# Minibinder mutations at the interface with a BLUF domain-containing protein

The target was a BLUF domain-containing protein from Pseudomonadota.

Target sequence: MDETRQRIQLVRLLYVSRAVGPQTTAVTDSILSVAQSANRQRGITGVLCQGQGLYLQVLEGERGVINALYNRITQDRRHQDVQLLLLEEISQRRYADWAMAHVLLADDDPMVQLHHPEFDPYSAPGASVLKMVADLVAKGERIRKTSV

Starting binder sequence: GEEEIKKEIVELAKEMKEAAKKLDYDKDGEELILELIDFFFDYALKNKSVEELKKILKSLKKGYEEDPEEVFQLIKLAAAN

Here is the predicted structure of the unmutated complex.
Amino acid sequence: MDETRQRIQLVRLLYVSRAVGPQTTAVTDSILSVAQSANRQRGITGVLCQGQGLYLQVLEGERGVINALYNRITQDRRHQDVQLLLLEEISQRRYADWAMAHVLLADDDPMVQLHHPEFDPYSAPGASVLKMVADLVAKGERIRKTSV
Amino acid sequence: GEEEIKKEIVELAKEMKEAAKKLDYDKDGEELILELIDFFFDYALKNKSVEELKKILKSLKKGYEEDPEEVFQLIKLAAAN
């Protein structure tokens, strides 16, 4: 790593929003197929979770970049219930091998089903939601390839 | 072939931008979504094969016809920088 002349403060940000439509997986896949290369070039890694009327997004990157991105996301006052759940400083990325992992919040997923009557990211501790996302990603490569 | 698919993509981008201008965005929000639509489709036209563009066009056109605001939401989630 040859970046010693400039300090790089990495952060991880987690937010939730409500879907405005039917959350069609093919539409999300098509949009991500374009955006993933651009995100990789900008040093953004993370996870987009979709399902059950929600989007959960984890973003990792340089602090200024991630703050600017989140601020742009919140500019749209027509947006459905955007809520910041956690912002934390990190020393290393969890999702470095991904530009943006795509994870489905399927209601037949045992991890989601075990928490289903209590699955409410809007009222849960942000750290608990972040852990759930990490667990889904660790398991989710097998789950993500199952079309819904 | 290829020129027909690219023309359809340009026309879809134009349609989406015109629709976004009619939504109740403030000035900053409208500028953002127009910028993201342009970025998304310009990047796709420059970087994707004809077969990828055909698949993208098919799914986005169907999704946009069913729910334009969901497509705008997903573009913002995936490409907002």
């Amino acid at each position: 790593m040859d970046e010693t002349r400039q300090r790089i403060q990495l952060v991880r940000l987690l937010y939730v929003s409500r879907a405005v439509g039917p959350q069609t997986t093919a539409v999300t896949d098509s949009i991500l197929s374009v955006a993933q290369s651009a995100n990789r070039q900008r040093g953004i890694t993370g996870v987009l979770c979709q399902g059950q009327g929600l989007y959960l997004q984890v973003l990792e990157g340089e602090r200024g970049v991630i703050n600017a991105l989140y601020n742009r996301i919140t500019q749209d006052r027509r947006h459905q219930d955007v809520q910041l759940l956690l912002l934390e400083e990190i020393s290393q990325r969890r999702y470095a091998d991904w530009a943006m992992a795509h994870v489905l919040l399927a209601d037949d997923d045992p991890m989601v089903q075990l928490h289903h009557p209590e699955f409410d990211p809007y009222s849960a501790p942000g750290a608990s939601v972040l852990k759930m996302v990490a667990d889904l990603v660790a398991k989710g490569e097998r789950i993500r390839k199952t079309s819904v | 072939g290829e020129e027909e698919i690219k023309k359809e993509i340009v026309e879809l981008a134009k349609e989406m931008k015109e629709a976004a201008k009619k939504l109740d965005y403030d000035k900053d929000g409208e500028e953002l979504i127009l910028e993201l639509i342009d970025f998304f489709f310009d990047y796709a036209l420059k970087n994707k094969s004809v077969e990828e563009l055909k698949k993208i066009l098919k799914s986005l056109k169907k999704g946009y016809e069913e729910d334009p605001e969901e497509v705008f939401q997903l573009i913002k989630l995936a490409a907002a920088n």

All structures and binding changes described here were computed, and none was measured experimentally.

## The binder face formed by helices 2 and 4

The first step, D28→M in binder helix 2, decreased predicted affinity. Neither side chain made steady contact with the target. Elsewhere, binder E35 lost its salt bridge to target R72 and binder E70 changed hydrogen-bond partners, so the effect may have been indirect. The parent sequence was retained.

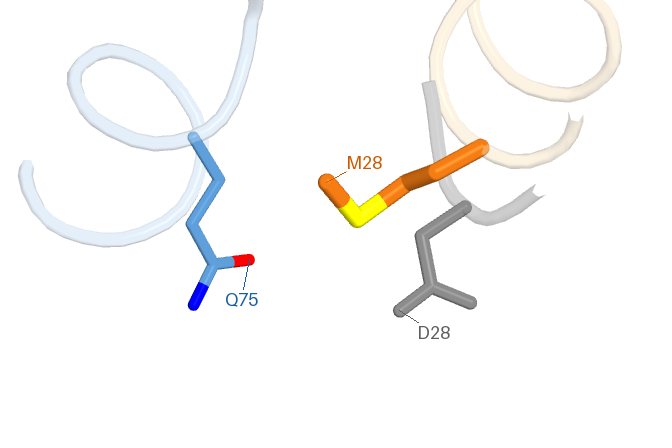
D28→M near target Q75, with the old side chain in gray, the new one in orange and target residues in blue. Each close-up shows one of several predicted models, with close polar atoms joined by dashes; the text follows the consensus of the predictions, so the two can differ.

Y43→F in helix 2, together with I75→L in helix 4, was computed to be favorable. F43 kept the tyrosine's contacts with target V34, S37 and A38 and also reached Q41, while L75 lay against target I31 as the isoleucine had. Removing a hydroxyl or moving a branch point may have improved the nonpolar fit, but the contributions could not be separated. Both mutations entered the parent sequence.

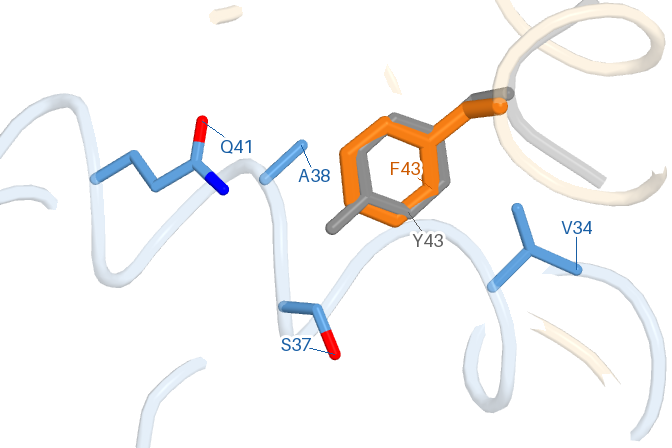
Y43→F with target V34, S37, A38 and Q41.

Combining A44→P in helix 2 with K76→I in helix 4 sharply decreased predicted affinity. In the parent, A44 touched target V34 and K76 formed a salt bridge with target D76; the variant could not be placed reliably. Proline tends to disrupt helices and isoleucine cannot pair with a carboxylate, so either could have been responsible.

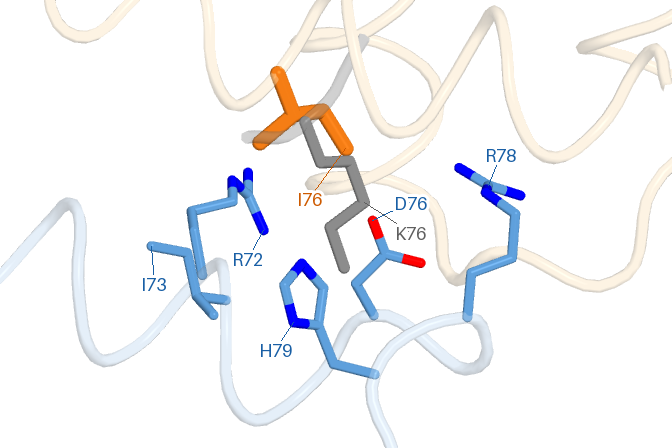
K76→I with target R72, I73, D76, R78 and H79.

V71→A in helix 4 was computed to be roughly neutral. The valine only grazed target V27 and I31, and the alanine grazed I31, suggesting that this side chain contributed little. V71 was kept.

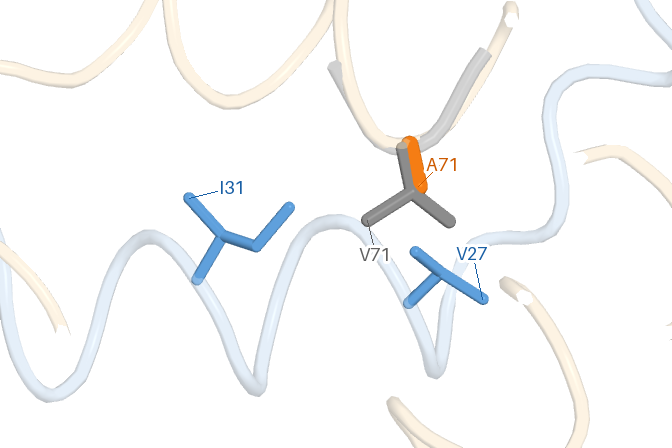
V71→A with target V27 and I31.

## Along the target helix bearing I31 and V34

Predicted affinity decreased with G63→V in binder helix 3. The glycine had scarcely reached target V27, whereas valine rested against both T24 and V27. The added contact does not explain the loss, although a β-branched residue may have crowded a close approach between the chains.

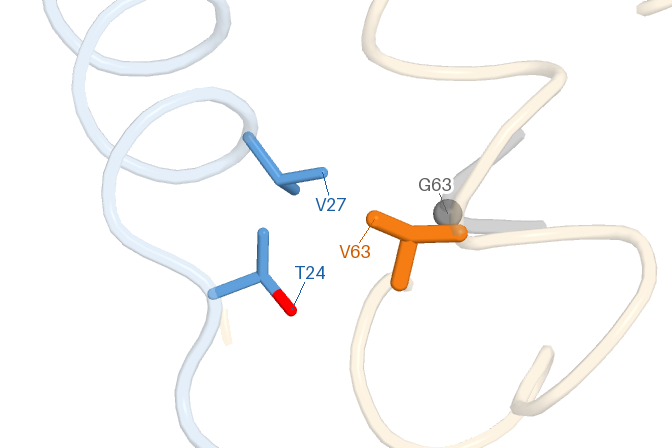
G63→V with target T24 and V27.

The next step paired A44→G with K48→M, in the loop after helix 2, and was computed to be unfavorable. Glycine gave up most of the alanine's contact with target V34. Methionine still covered V34 but lacked the lysine's hydrogen bond to the target S33 backbone. Either loss could have mattered, and neither mutation was kept.

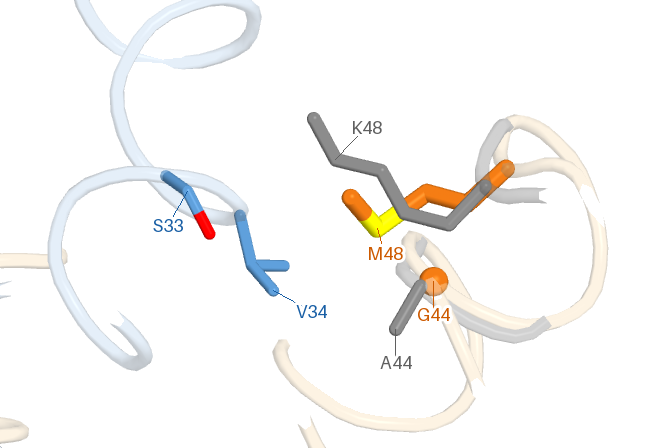
K48→M and A44→G with target S33 and V34.

A78→L, near the end of helix 4, increased predicted affinity. Alanine had contacted target L32, and leucine extended this to target I31 and L48. The larger side chain probably filled a hydrophobic recess that a methyl group left partly empty. L78 joined the parent sequence.

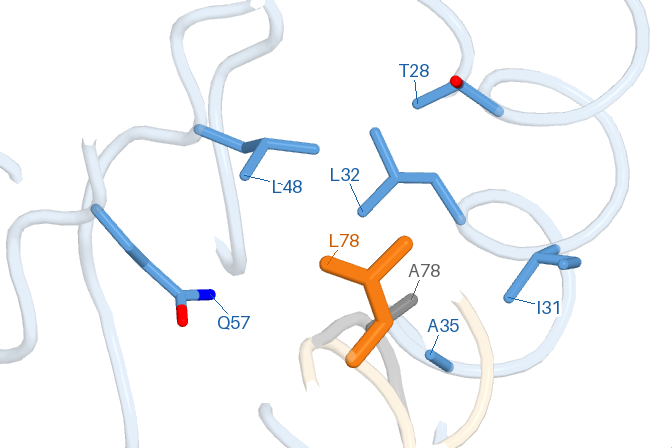
A78→L with target T28, I31, L32, A35, L48 and Q57.

G63→I with L78→T was computed to be strongly unfavorable, and no dependable complex emerged. Threonine is shorter and more polar than the leucine that had nestled among target I31, L32 and L48. Isoleucine also put a branched side chain near target V27, where valine had already lowered predicted affinity. Both may have contributed.

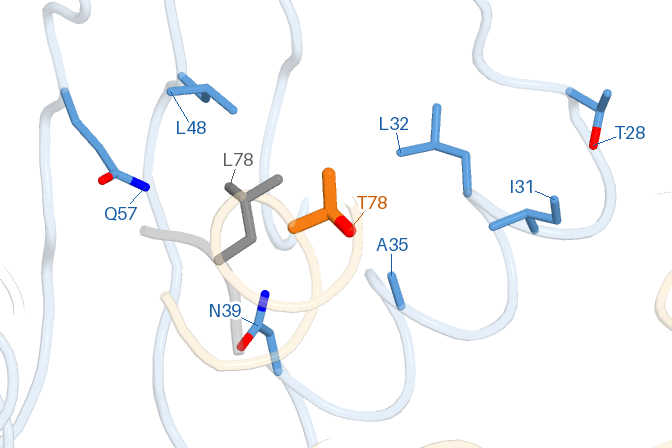
L78→T with target T28, I31, L32, A35, N39, L48 and Q57.

Predicted affinity fell steeply when F40→M in helix 2 was combined with L74→F in helix 4. F40 had covered target I31 and V34, and L74 had sat among target V27, T28, I31 and Y55. The variant's placement was uncertain. Since both replacements were hydrophobic, side-chain shape probably mattered at one or both positions.

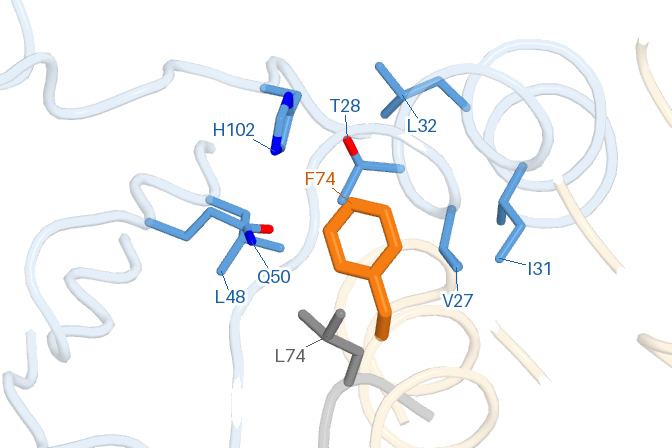
L74→F with target V27, T28, I31, L32, L48, Q50 and H102.

## The polar rim and neighboring nonpolar contacts

The binder loop mutations D24→K and K48→Y together produced a large decrease in predicted affinity. D24 had formed a salt bridge with target R77, whereas K24 only brushed target R78. Y48 preserved the contacts with target S33 and V34 and added a hydrogen bond to S37. Reversing a charge beside target arginines was the more apparent liability, but it was not tested alone.

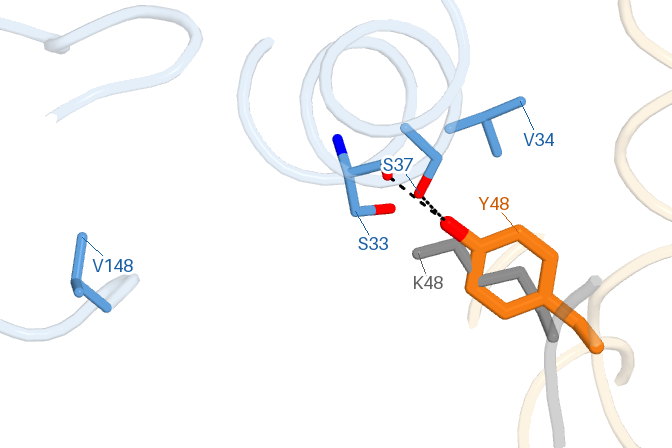
K48→Y with target S33, V34, S37 and V148.

S59→F in helix 3 with E69→P in helix 4 was computed to be highly unfavorable, leaving no credible binding arrangement. S59 had hydrogen-bonded to target S30 and the A26 backbone, and E69 had paired with target R78. Neither replacement could make those bonds. Phenylalanine may also have been too bulky, and proline may have distorted the helix.

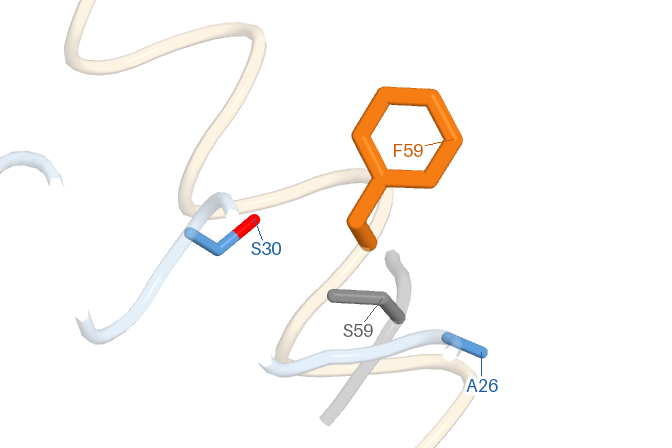
S59→F with target A26 and S30.

A large drop in predicted affinity followed F39→I in helix 2 combined with L74→I. In the parent, F39 lay against target A38 and L74 against target V27, T28, I31 and Y55, but the variant's contacts could not be assigned with confidence. Isoleucine lacks the reach of phenylalanine and branches closer to the backbone than leucine, so either fit may have suffered.

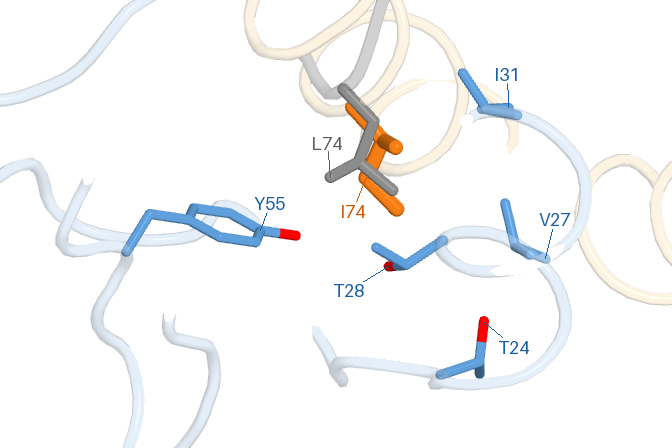
L74→I with target T24, V27, T28, I31 and Y55.

K76→M alone greatly decreased predicted affinity. Methionine leaned against target H79 in place of the lysine's salt bridge to target D76, and the bridge between binder E35 and target R72 also disappeared. Because the two side chains are similar in length, the result pointed to the lysine's charged, hydrogen-bonding tip.

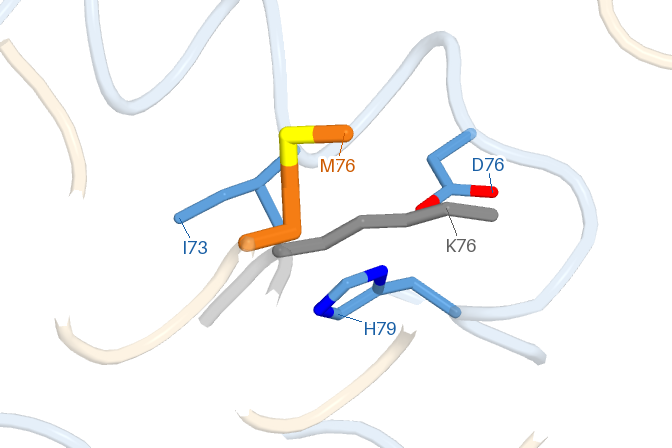
K76→M with target I73, D76 and H79.

The combination of L60→E in helix 3 and E69→M was computed to be very unfavorable and yielded no trustworthy complex. It put a carboxylate where leucine had contacted target I31 and removed the charge that had paired with target R78. Burying an acid against a nonpolar surface is usually costly, although its share of the loss was unresolved.

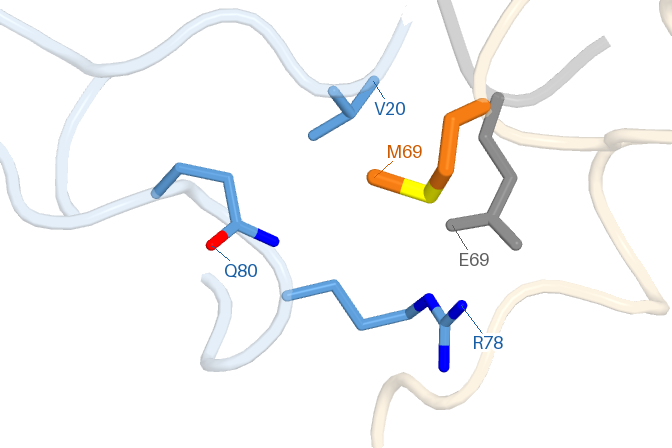
E69→M with target V20, R78 and Q80, shown with the variant laid onto the parent's pose.

L60→F decreased predicted affinity. The ring reached target V27 and S30 as well as I31, but binder F43 lost contact with target Q41, A44 with target V34, and S59 its hydrogen bond to the target A26 backbone. The extra bulk may have displaced neighboring parts of the interface.

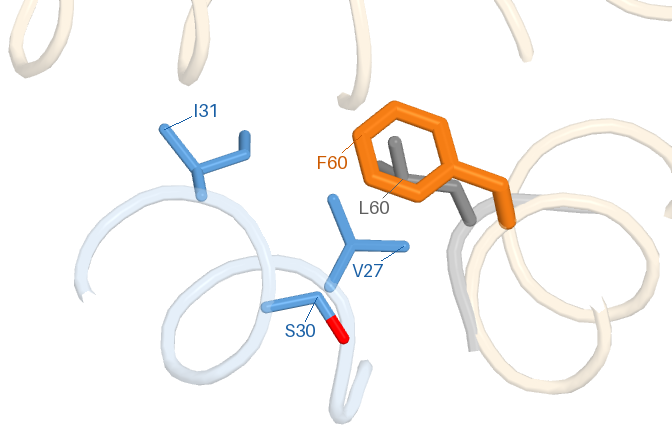
L60→F with target V27, S30 and I31.

K76→Y was computed to be strongly unfavorable. Tyrosine touched target D76 and H79 but could not form the salt bridge. Like methionine, it suggested that contact alone did not substitute for a positive charge near this aspartate.

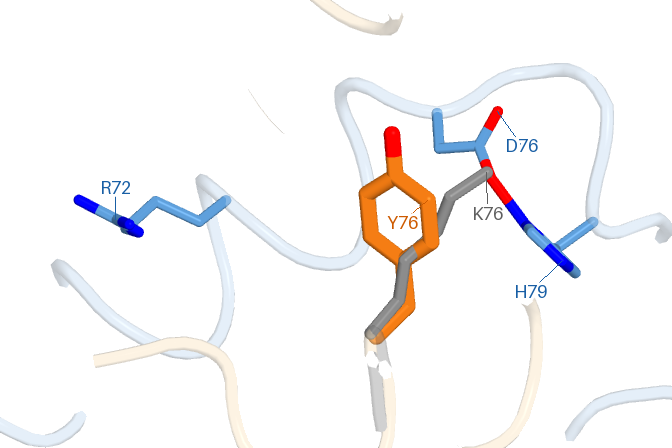
K76→Y with target R72, D76 and H79.

With L74→A, predicted affinity decreased sharply. Alanine made only glancing contact with target V27 and I31 and lost T28 and Y55 altogether. Binder V71 and L78 picked up contacts with target V27 and T28, respectively, but apparently could not compensate. This single mutation suggested that L74 was a hydrophobic anchor.

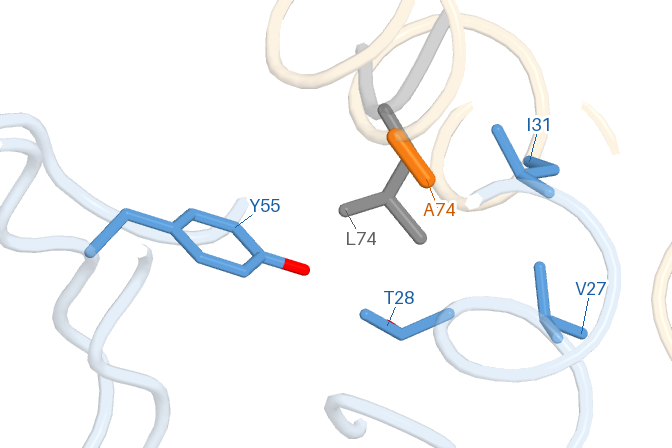
L74→A with target V27, T28, I31 and Y55.

## Around the target loop from A19 to T24

S59→T with D67→Y, in the loop before helix 4, increased predicted affinity. T59 rested against target A26 and S30 without the serine's hydrogen bonds, and Y67 contacted target P22 as the aspartate had. Binder E70 gained a hydrogen bond to target T24, while at target R78 a backbone hydrogen bond from binder D24 appeared and the E69 salt bridge was lost. An aromatic ring often packs well on proline, but neither mutation could be credited separately. Both were carried forward.

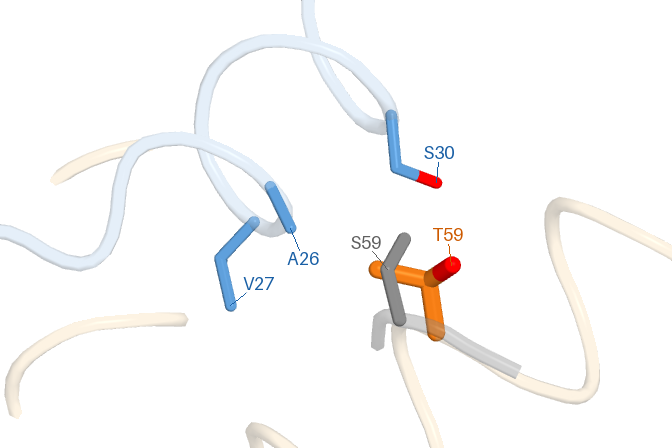
S59→T with target A26, V27 and S30.

Q73→L in helix 4 left predicted affinity essentially unchanged. Leucine kept the contacts with target A19, V20, Y55 and Q80 but lost the glutamine's hydrogen bonds to the R18 and V20 backbone. Greater hydrophobicity may have offset that loss. Q73 was retained.

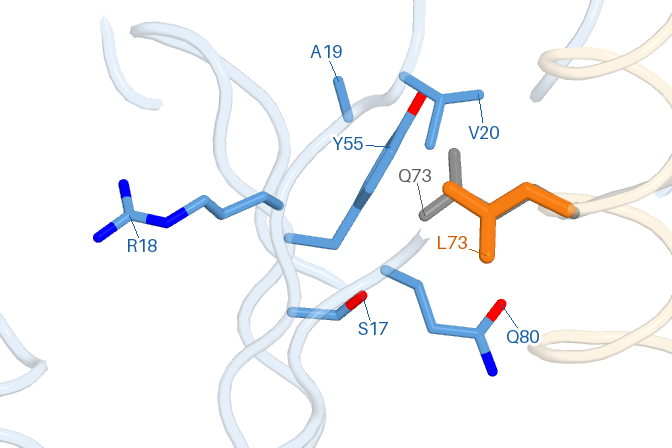
Q73→L with target S17, R18, A19, V20, Y55 and Q80.

## What the predictions favor

The best design carried Y43→F, S59→T, D67→Y, I75→L and A78→L. It had a confidently modelled interface and much higher predicted affinity than the starting binder.

Final binder sequence: GEEEIKKEIVELAKEMKEAAKKLDYDKDGEELILELIDFFFDFALKNKSVEELKKILKTLKKGYEEYPEEVFQLLKLLAAN

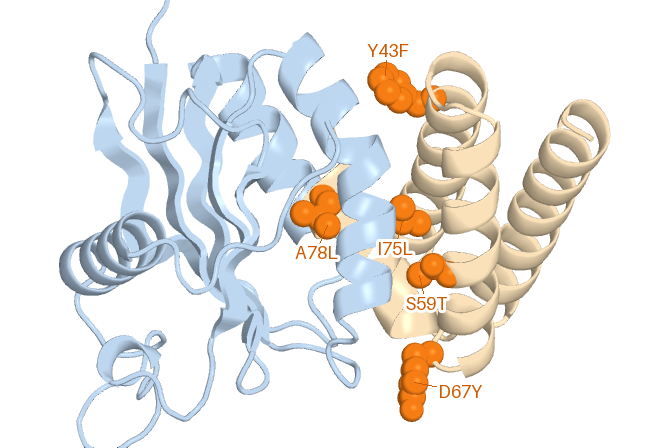
The final complex, with the target in pale blue, the binder in pale orange and side chains that differ from the start as orange spheres.

The predictions favored a closely fitted hydrophobic core around target I31. Leucine suited binder position 74, against target V27, T28, I31 and Y55, and position 78, against target I31, L32 and L48; alanine fared worse at both. Binder F40, L60 and L75 also surrounded target I31, while F39 and F43 covered target A38. F43, L75, T59 and Y67 were supported only as members of pairs.

At the rim, the predictions favored lysine at binder position 76, near target D76, although in the final model it contacted target I73 and the Q75 backbone instead. More tentatively, they favored an acid at position 24, beside target R77 and R78, and retaining A44 and K48 against target V34. Position 71 tolerated alanine, and position 73 leucine.

The single mutations argued against uncharged side chains at 76, truncation at 74 and added bulk at 60 or 63. Paired mutations also cautioned against helical prolines and polar residues in the core. Additional contacts alone did not ensure higher predicted affinity.